The target is a PepSY domain-containing protein from Hyphomicrobiales, possibly a single domain of it.

Target sequence: MKRTAIAALAAVMLTAAWAPAQAGCVPWKSAGAIISQNSLVPGNVIYNKVQSKTGGKVISATLCESGGKFVYKIVVLGKKGDVTNLTVDARTGQF

Starting minibinder: SMEEIEKVKRILRRLIKKAKKPKIREAIKAFLKFVQEMPEAEQVRQEKMIRDIVKLFEKLVAGE

Backbone model:
């Protein structure tokens, strides 16, 4: 055990502030350019597919990217008030 | 119109205050944020969809 290990722990804590788990997601107003630039399935196509397959209403959509993979994070409201969170591949529309 | 969209947003804000179940209240908040993030032209184009979802929220809150 070397006393220098304590300094390494402190450095790790600083990089945790960089853990931009949220940095890959954009508000919907910013998604259109990214969809076009990356040839992603358009949001309205995703809405229609999700609503058709689930029978619910899409009440939120967010576009997220990590390591070159694009996904839509979709929130679906069912007729009985049930809420479902889906992750949809933005290039294929698969979920 | 944007005038009608603003009326719908006011209804959503009222529903947030009335909702008793946290899950329903958070869903209404998420939807209001989603509508606010749409460009105004899209809000107008999606007016029917937005109104249909608001009607569903009204029913859910009233059924509490």
């Amino acid at each position: 055990m070397k006393r220098t290990a304590i300094a390494a722990l402190a450095a790790v804590m600083l990089t945790a502030a960089w853990a931009p788990a949220q940095a890959g997601c954009v508000p919907w107003k910013s998604a259109g350019a990214i969809i076009s630039q990356n040839s992603l399935v358009p949001g309205n196509v995703i809405y229609n597919k999700v609503q058709s397959k689930t029978g619910g209403k899409v009440i939120s959509a967010t576009l997220c990217e990590s390591g070159g993979k694009f996904v839509y994070k979709i929130v679906v409201l069912g007729k009985k008030g049930d809420v479902t969170n889906l992750t949809v591949d933005a290039r294929t529309g698969q979920f | 119109s944007m005038e009608e969209i603003e009326k719908v947003k006011r209804i959503l804000r009222r529903l947030i205050k009335k909702a008793k179940k946290p899950k329903i209240r958070e869903a209404i908040k998420a939807f209001l944020k989603f509508v606010q993030e749409m460009p105004e032209a899209e809000q107008v184009r999606q007016e029917k969809m937005i109104r249909d979802i608001v009607k569903l929220f009204e029913k859910l809150v009233a059924g509490e």

All structures and outcomes here are computed predictions, and none is a laboratory measurement.

## Design 1: Phe31 and Glu37

Swapping phenylalanine 31 to isoleucine and glutamate 37 to leucine in the binder's second helix is predicted to diminish binding sharply. In the starting design, our first baseline, Phe31 rests on target Ile59, and Glu37 shares a backbone hydrogen bond with target Lys29. The variant cannot be placed reliably on the target, and either swap could be responsible.

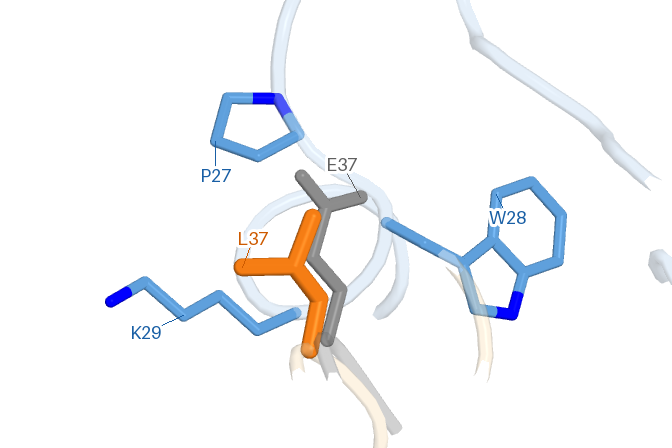
Glutamate 37 to leucine, overlaid on the baseline pose, with the old side chain gray, the new one orange and target Pro27, Trp28 and Lys29 blue. Here and below, any dashes link polar atoms that lie close in one sampled model; the text counts only contacts that most of the models share.

## Design 2: Phe31 and Leu60

With phenylalanine 31 to asparagine and leucine 60 to phenylalanine, predicted affinity is lower. Asn31 still touches target Ile59 and adds a hydrogen bond to its backbone. In the third helix, Phe60 keeps leucine's contacts with target Leu77, Lys80 and Gly81 and adds Lys79. However, binder Leu56 loses that same lysine and Glu37 loses its backbone bond, which may outweigh the gains.

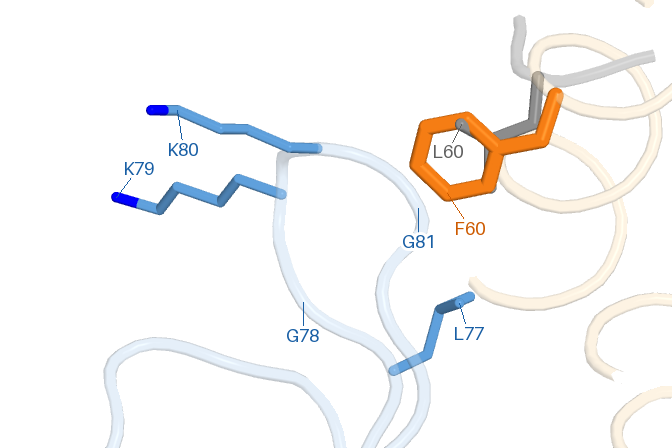
Leucine 60 to phenylalanine, beside target Leu77 through Gly81.

## Design 3: Leu60

On its own, leucine 60 to aspartate is predicted to be very harmful. Leucine's packing against target Leu77, Lys80 and Gly81 gives way to an uncertain binding mode. Despite the nearby lysines, this patch probably needs nonpolar cover, and burying a carboxylate is costly.

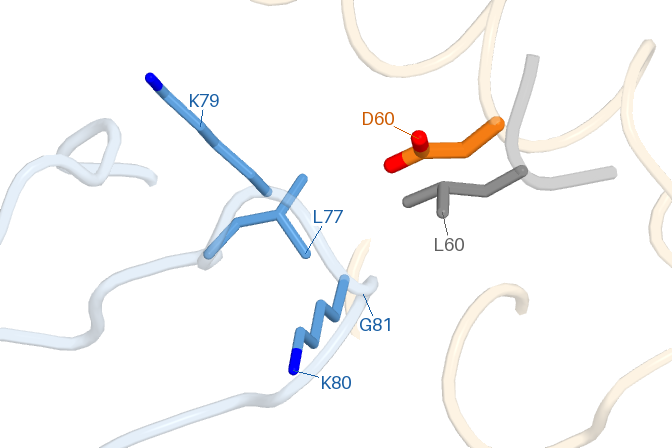
Leucine 60 to aspartate, near target Leu77, Lys79, Lys80 and Gly81.

## Design 4: Leu56 and Leu60

Combining leucine 56 to asparagine with leucine 60 to tyrosine underperforms badly in silico. The two leucines sit a helical turn apart and both touch target Leu77. No dependable complex emerges after the swaps, plausibly because both bring polar groups to a hydrophobic contact.

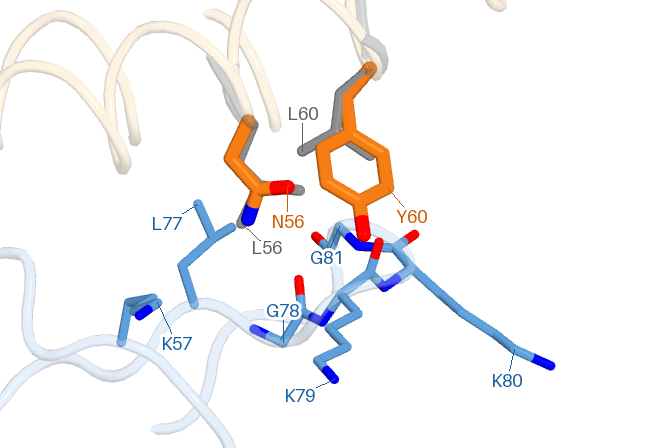
Leucine 56 to asparagine and leucine 60 to tyrosine, overlaid on the baseline pose near target Lys57 and Leu77 through Gly81.

## Design 5: Lys29

Swapping the binder's lysine 29 to glutamate is predicted to improve binding. Neither side chain at this second-helix position touches the target consistently, so contacts do not explain the gain. A more negative binder may suit the lysine-rich site. Glu29 enters the baseline.

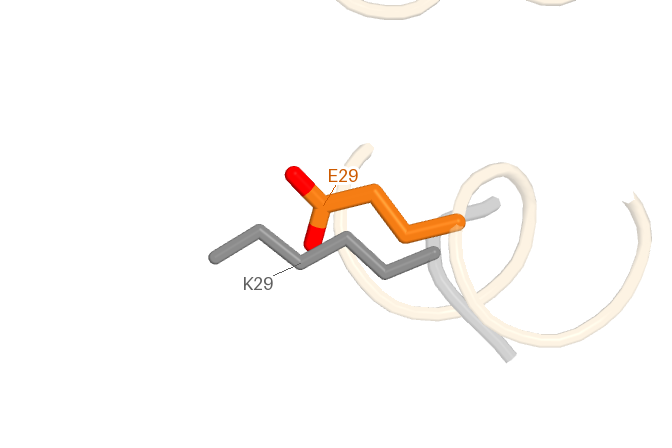
Binder lysine 29 to glutamate, with no target residue close enough to draw.

## Design 6: Ala27 and Asp52

Alanine 27 to methionine plus aspartate 52 to phenylalanine is predicted to impair binding severely. Ala27 only grazes target Ile59 and Val83, and Asp52 grazes target Lys57. The variant has no trustworthy placement. These margins may lack room for bulk, or the charge near the lysine may matter.

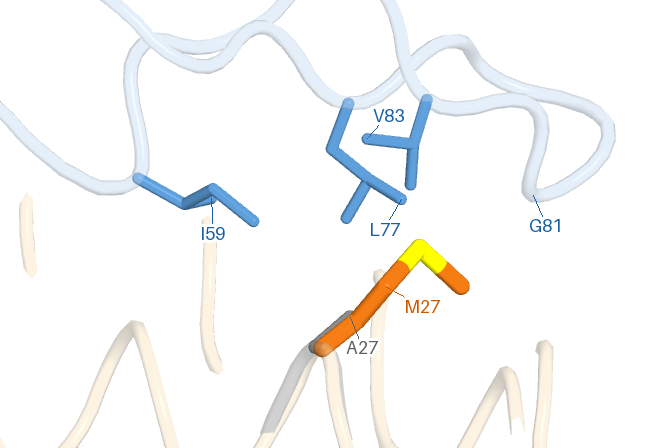
Alanine 27 to methionine, overlaid on the baseline pose near target Ile59, Leu77, Gly81 and Val83.

## Design 7: Ile5

After isoleucine 5 to valine, predicted affinity is much lower. Neither version of this first-helix residue engages the target, so the interface offers no explanation. Losing one carbon might loosen the binder's own packing.

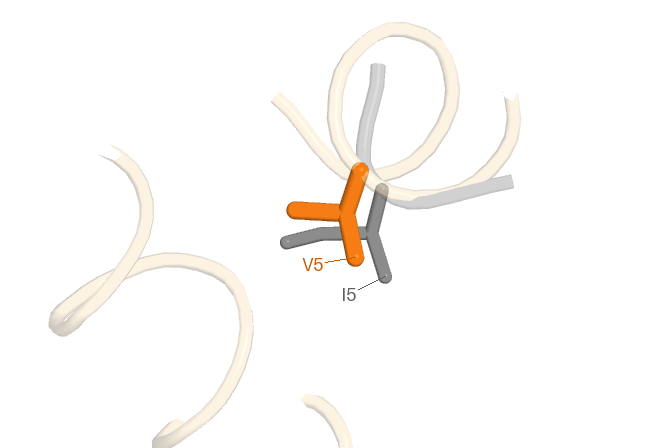
Isoleucine 5 to valine, with no target residue in drawing range.

## Design 8: Ala27 and Phe34

Together, alanine 27 to leucine and phenylalanine 34 to methionine are predicted to be highly harmful. Phe34 reaches from the second helix to target Trp28, Tyr47, Ile59, Ser60 and Ala61, and the variant finds no convincing fit. Flexible methionine may replace the flat ring poorly, although enlarging Ala27 is again a suspect.

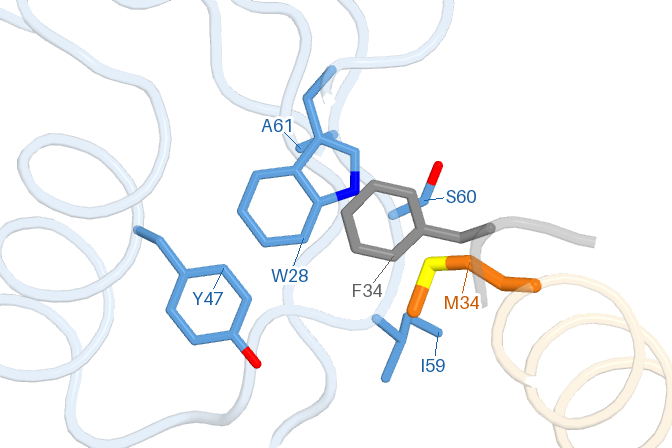
Phenylalanine 34 to methionine, among target Trp28, Tyr47, Ile59, Ser60 and Ala61.

## Design 9: Ala41

Alanine 41 to glutamate is predicted to diminish binding greatly. This third-helix position makes no lasting target contact before or after, yet binder Glu37 loses its backbone bond to target Lys29. The effect seems indirect, and it warns that added negative charge is not favored everywhere.

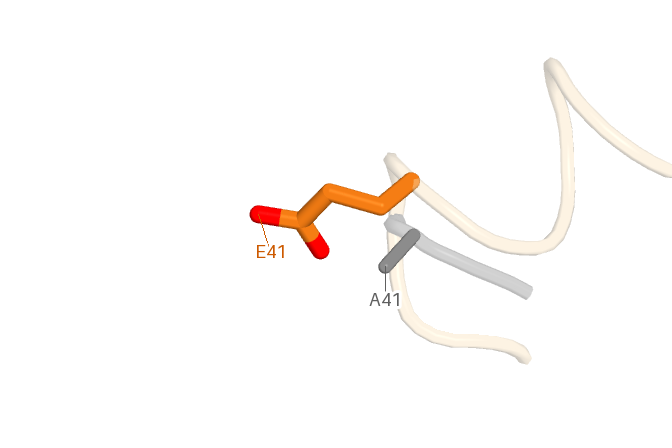
Alanine 41 to glutamate, with no target residue near enough to show.

## Design 10: Glu37

The swap of glutamate 37 to aspartate strongly underperforms in silico. In the baseline, Glu37 hydrogen bonds to the backbones of target Trp28 and Lys29, whereas Asp37 merely brushes that lysine. Binder Phe34 also loses target Tyr47, and binder Leu60 loses target Lys80. Since the charge is unchanged, the shorter reach is the likely cause.

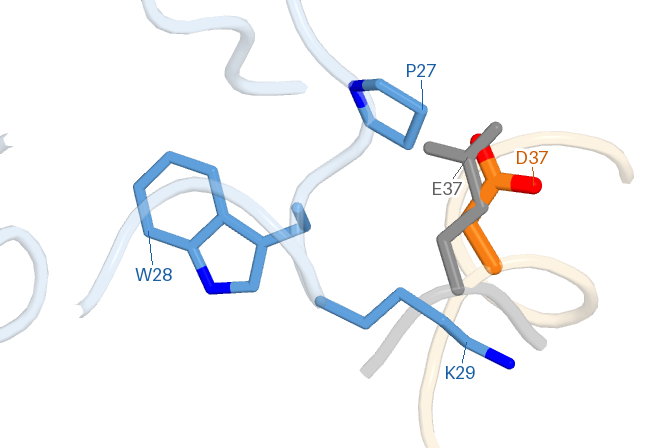
Glutamate 37 to aspartate, beside target Pro27, Trp28 and Lys29.

## Design 11: Gln46 and Met49

Glutamine 46 to phenylalanine with methionine 49 to serine gives far lower predicted affinity. Both original third-helix residues lean on target Tyr47, and neither replacement holds a target contact. Binder Phe34 loses the tyrosine too, and Glu37 loses its backbone bond, though Pro39 gains target Trp28. Uncovering the tyrosine probably contributes to the drop.

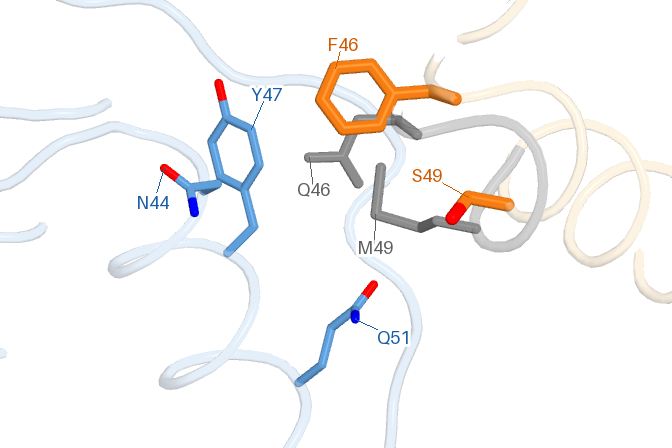
Glutamine 46 to phenylalanine and methionine 49 to serine, near target Asn44, Tyr47 and Gln51.

## Design 12: Glu37 and Phe57

Swapping glutamate 37 to asparagine and phenylalanine 57 to glutamate is predicted to impair binding heavily. Phe57, in the third helix, normally spans target Ile59 and Leu77, and the variant's position is left unresolved. A charge against those hydrocarbon side chains is likely unfavorable, as is shortening residue 37.

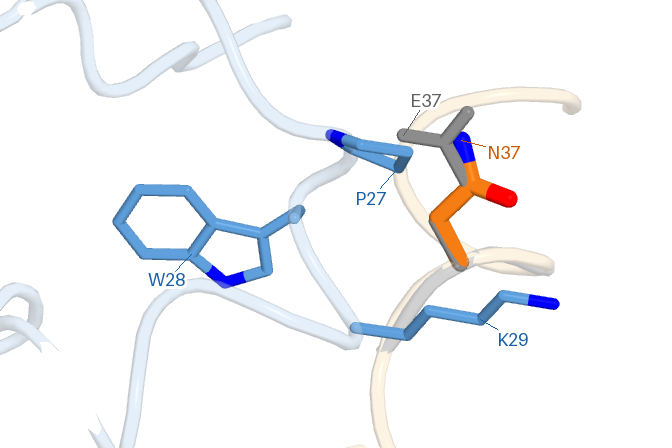
Glutamate 37 to asparagine, overlaid on the baseline pose beside target Pro27, Trp28 and Lys29.

## Design 13: Ala30 and Ile53

Alanine 30 to leucine with isoleucine 53 to threonine is predicted to boost binding. Where Ala30 hardly reaches target Ile59, Leu30 extends from the second helix across the strand residues Ile59, Ser60 and Val75. Thr53 keeps target Lys57 but gives up Ile59, while binder Met49 gains target Gln51. Leucine's added nonpolar surface is a plausible cause, though neither swap is tested alone. Both join the baseline.

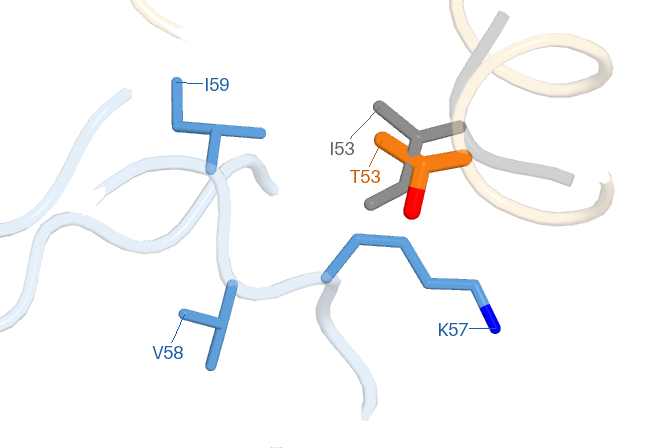
Isoleucine 53 to threonine, beside target Lys57, Val58 and Ile59.

## Design 14: Glu29 and Thr53

Returning binder glutamate 29 to lysine while swapping threonine 53 to asparagine underperforms in silico. Asn53 trades packing on target Lys57 for a hydrogen bond to the Val58 backbone. Binder Met38, Pro39 and Glu42 gain contact with target Trp28, but Glu42 loses its bond to target Tyr47, Gln46 leaves that ring, and Glu37 loses its backbone bond. The reversal may also forfeit the benefit of design 5.

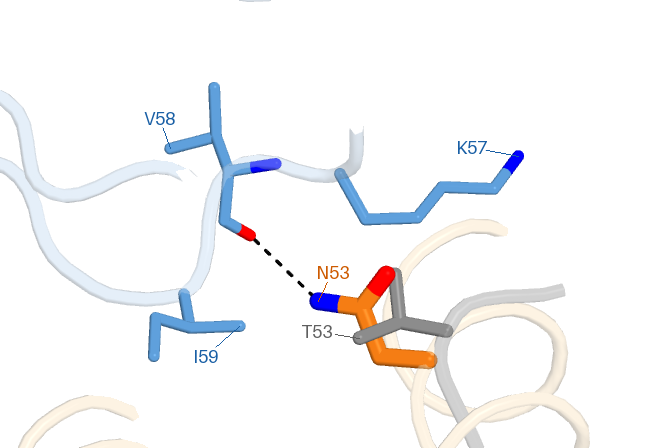
Threonine 53 to asparagine, beside target Lys57, Val58 and Ile59.

## Design 15: Val8 and Glu58

Valine 8 to glutamine and glutamate 58 to glutamine are together predicted to be harmless, leaving binding about the same. These positions, in the first and third helices, stay out of regular contact with the target in both versions. Neither swap is kept.

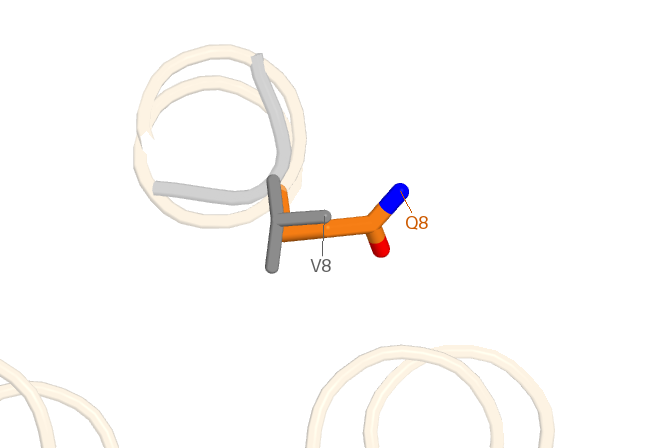
Valine 8 to glutamine, with no target residue close enough to draw.

## Design 16: Glu37 and Leu60

With glutamate 37 to isoleucine and leucine 60 to aspartate, predicted affinity is far lower. The swaps alter both the residue bonded to target Lys29 and one covering target Leu77, and no reliable complex results. Asp60 alone is enough for a large predicted loss in design 3, so isoleucine's share is unknown.

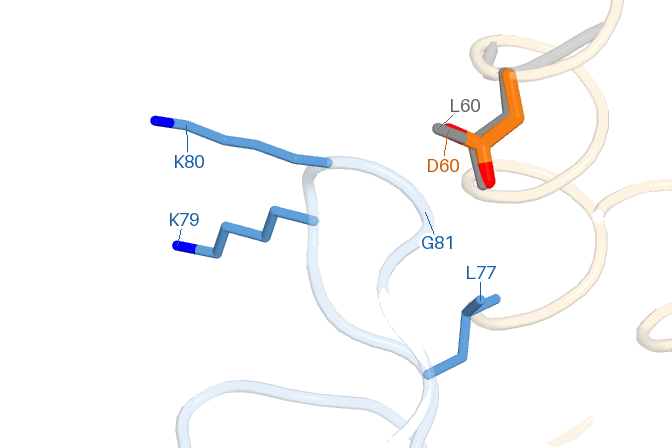
Leucine 60 to aspartate, overlaid on the baseline pose near target Leu77, Lys79, Lys80 and Gly81.

## Design 17: Phe34 and Glu42

Phenylalanine 34 to glutamine plus glutamate 42 to leucine is predicted to diminish binding steeply. Gln34 touches target Trp28 and Ser60 and hydrogen bonds to Ser60 and the Ala61 backbone, but loses the ring's packing on Tyr47, Ile59 and Ala61. Leu42 cannot make glutamate's hydrogen bonds to target Trp28 and Tyr47, and binder Glu37, Gln46 and Met49 also lose contacts. The new polar bonds apparently cannot repay these losses.

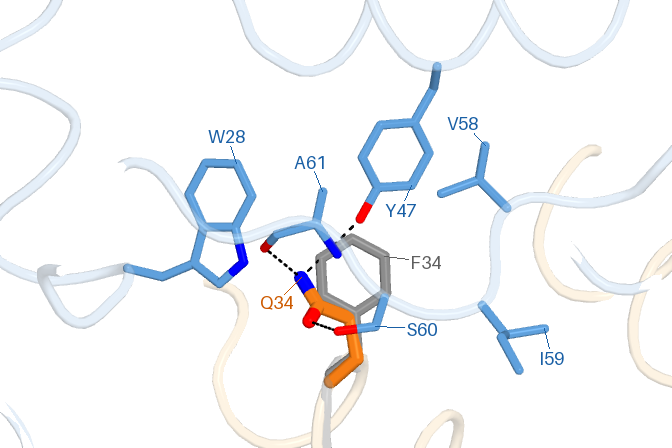
Phenylalanine 34 to glutamine, among target Trp28, Tyr47 and Val58 through Ala61.

## Design 18: Phe34 and Phe57

Pairing phenylalanine 34 to serine with phenylalanine 57 to tyrosine is predicted to be very harmful. Both baseline rings touch target Ile59, and the variant's docking is uncertain. Serine probably leaves a gap, while tyrosine may push a hydroxyl into a nonpolar contact.

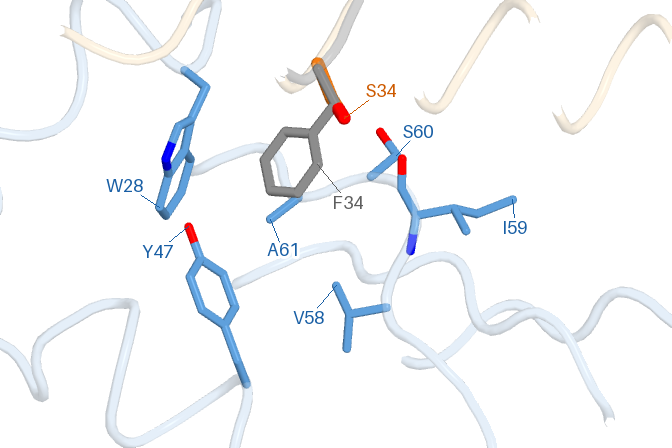
Phenylalanine 34 to serine, overlaid on the baseline pose among target Trp28, Tyr47 and Val58 through Ala61.

## Design 19: Gln36 and Arg45

Glutamine 36 to asparagine with arginine 45 to glutamate outperforms the baseline in silico. Neither position, in the second and third helices respectively, has a persistent target contact before or after, so contacts leave the gain unexplained. As in design 5, a positive charge turns negative, which may help at longer range. Both swaps are kept.

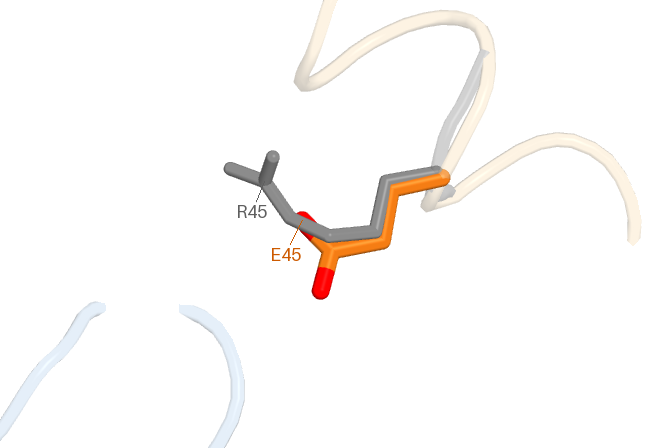
Arginine 45 to glutamate, with no target residue in drawing range.

## What the predictions favor

Design 19 is the best overall, with much higher predicted affinity than the start. It carries lysine 29 to glutamate, alanine 30 to leucine, glutamine 36 to asparagine, arginine 45 to glutamate and isoleucine 53 to threonine.

Final sequence: SMEEIEKVKRILRRLIKKAKKPKIREAIELFLKFVNEMPEAEQVEQEKMIRDTVKLFEKLVAGE

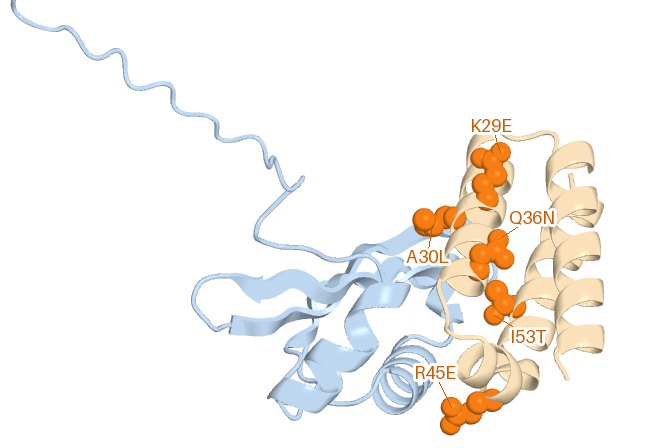
The final complex, with the target pale blue, the binder pale orange and side chains that differ from the start as orange spheres.

The predictions favor a hydrophobic face on the binder's second and third helices. Aromatic Phe34 links target Trp28 and Tyr47 to the strand around Ile59. Binder Leu30, Phe31 and Phe57 surround that isoleucine, while Leu56 and Leu60 cover target Leu77 and the following loop. Around this core, the favored binder has glutamate at 37 against target Trp28 and Lys29, Glu42 hydrogen bonding to target Trp28 and Tyr47, the long Gln46 and Met49 against that tyrosine, and Thr53 beside target Lys57.

Away from the interface, glutamate is favored at binder position 29 and, alongside Asn36, at 45, but not at 41. The predictions argue against aspartate at 60 and against shortening Glu37 or Ile5. Less certainly, because those swaps come in pairs, they discourage enlarging Ala27, uncovering target Tyr47, and making the core phenylalanines polar, even when new hydrogen bonds form.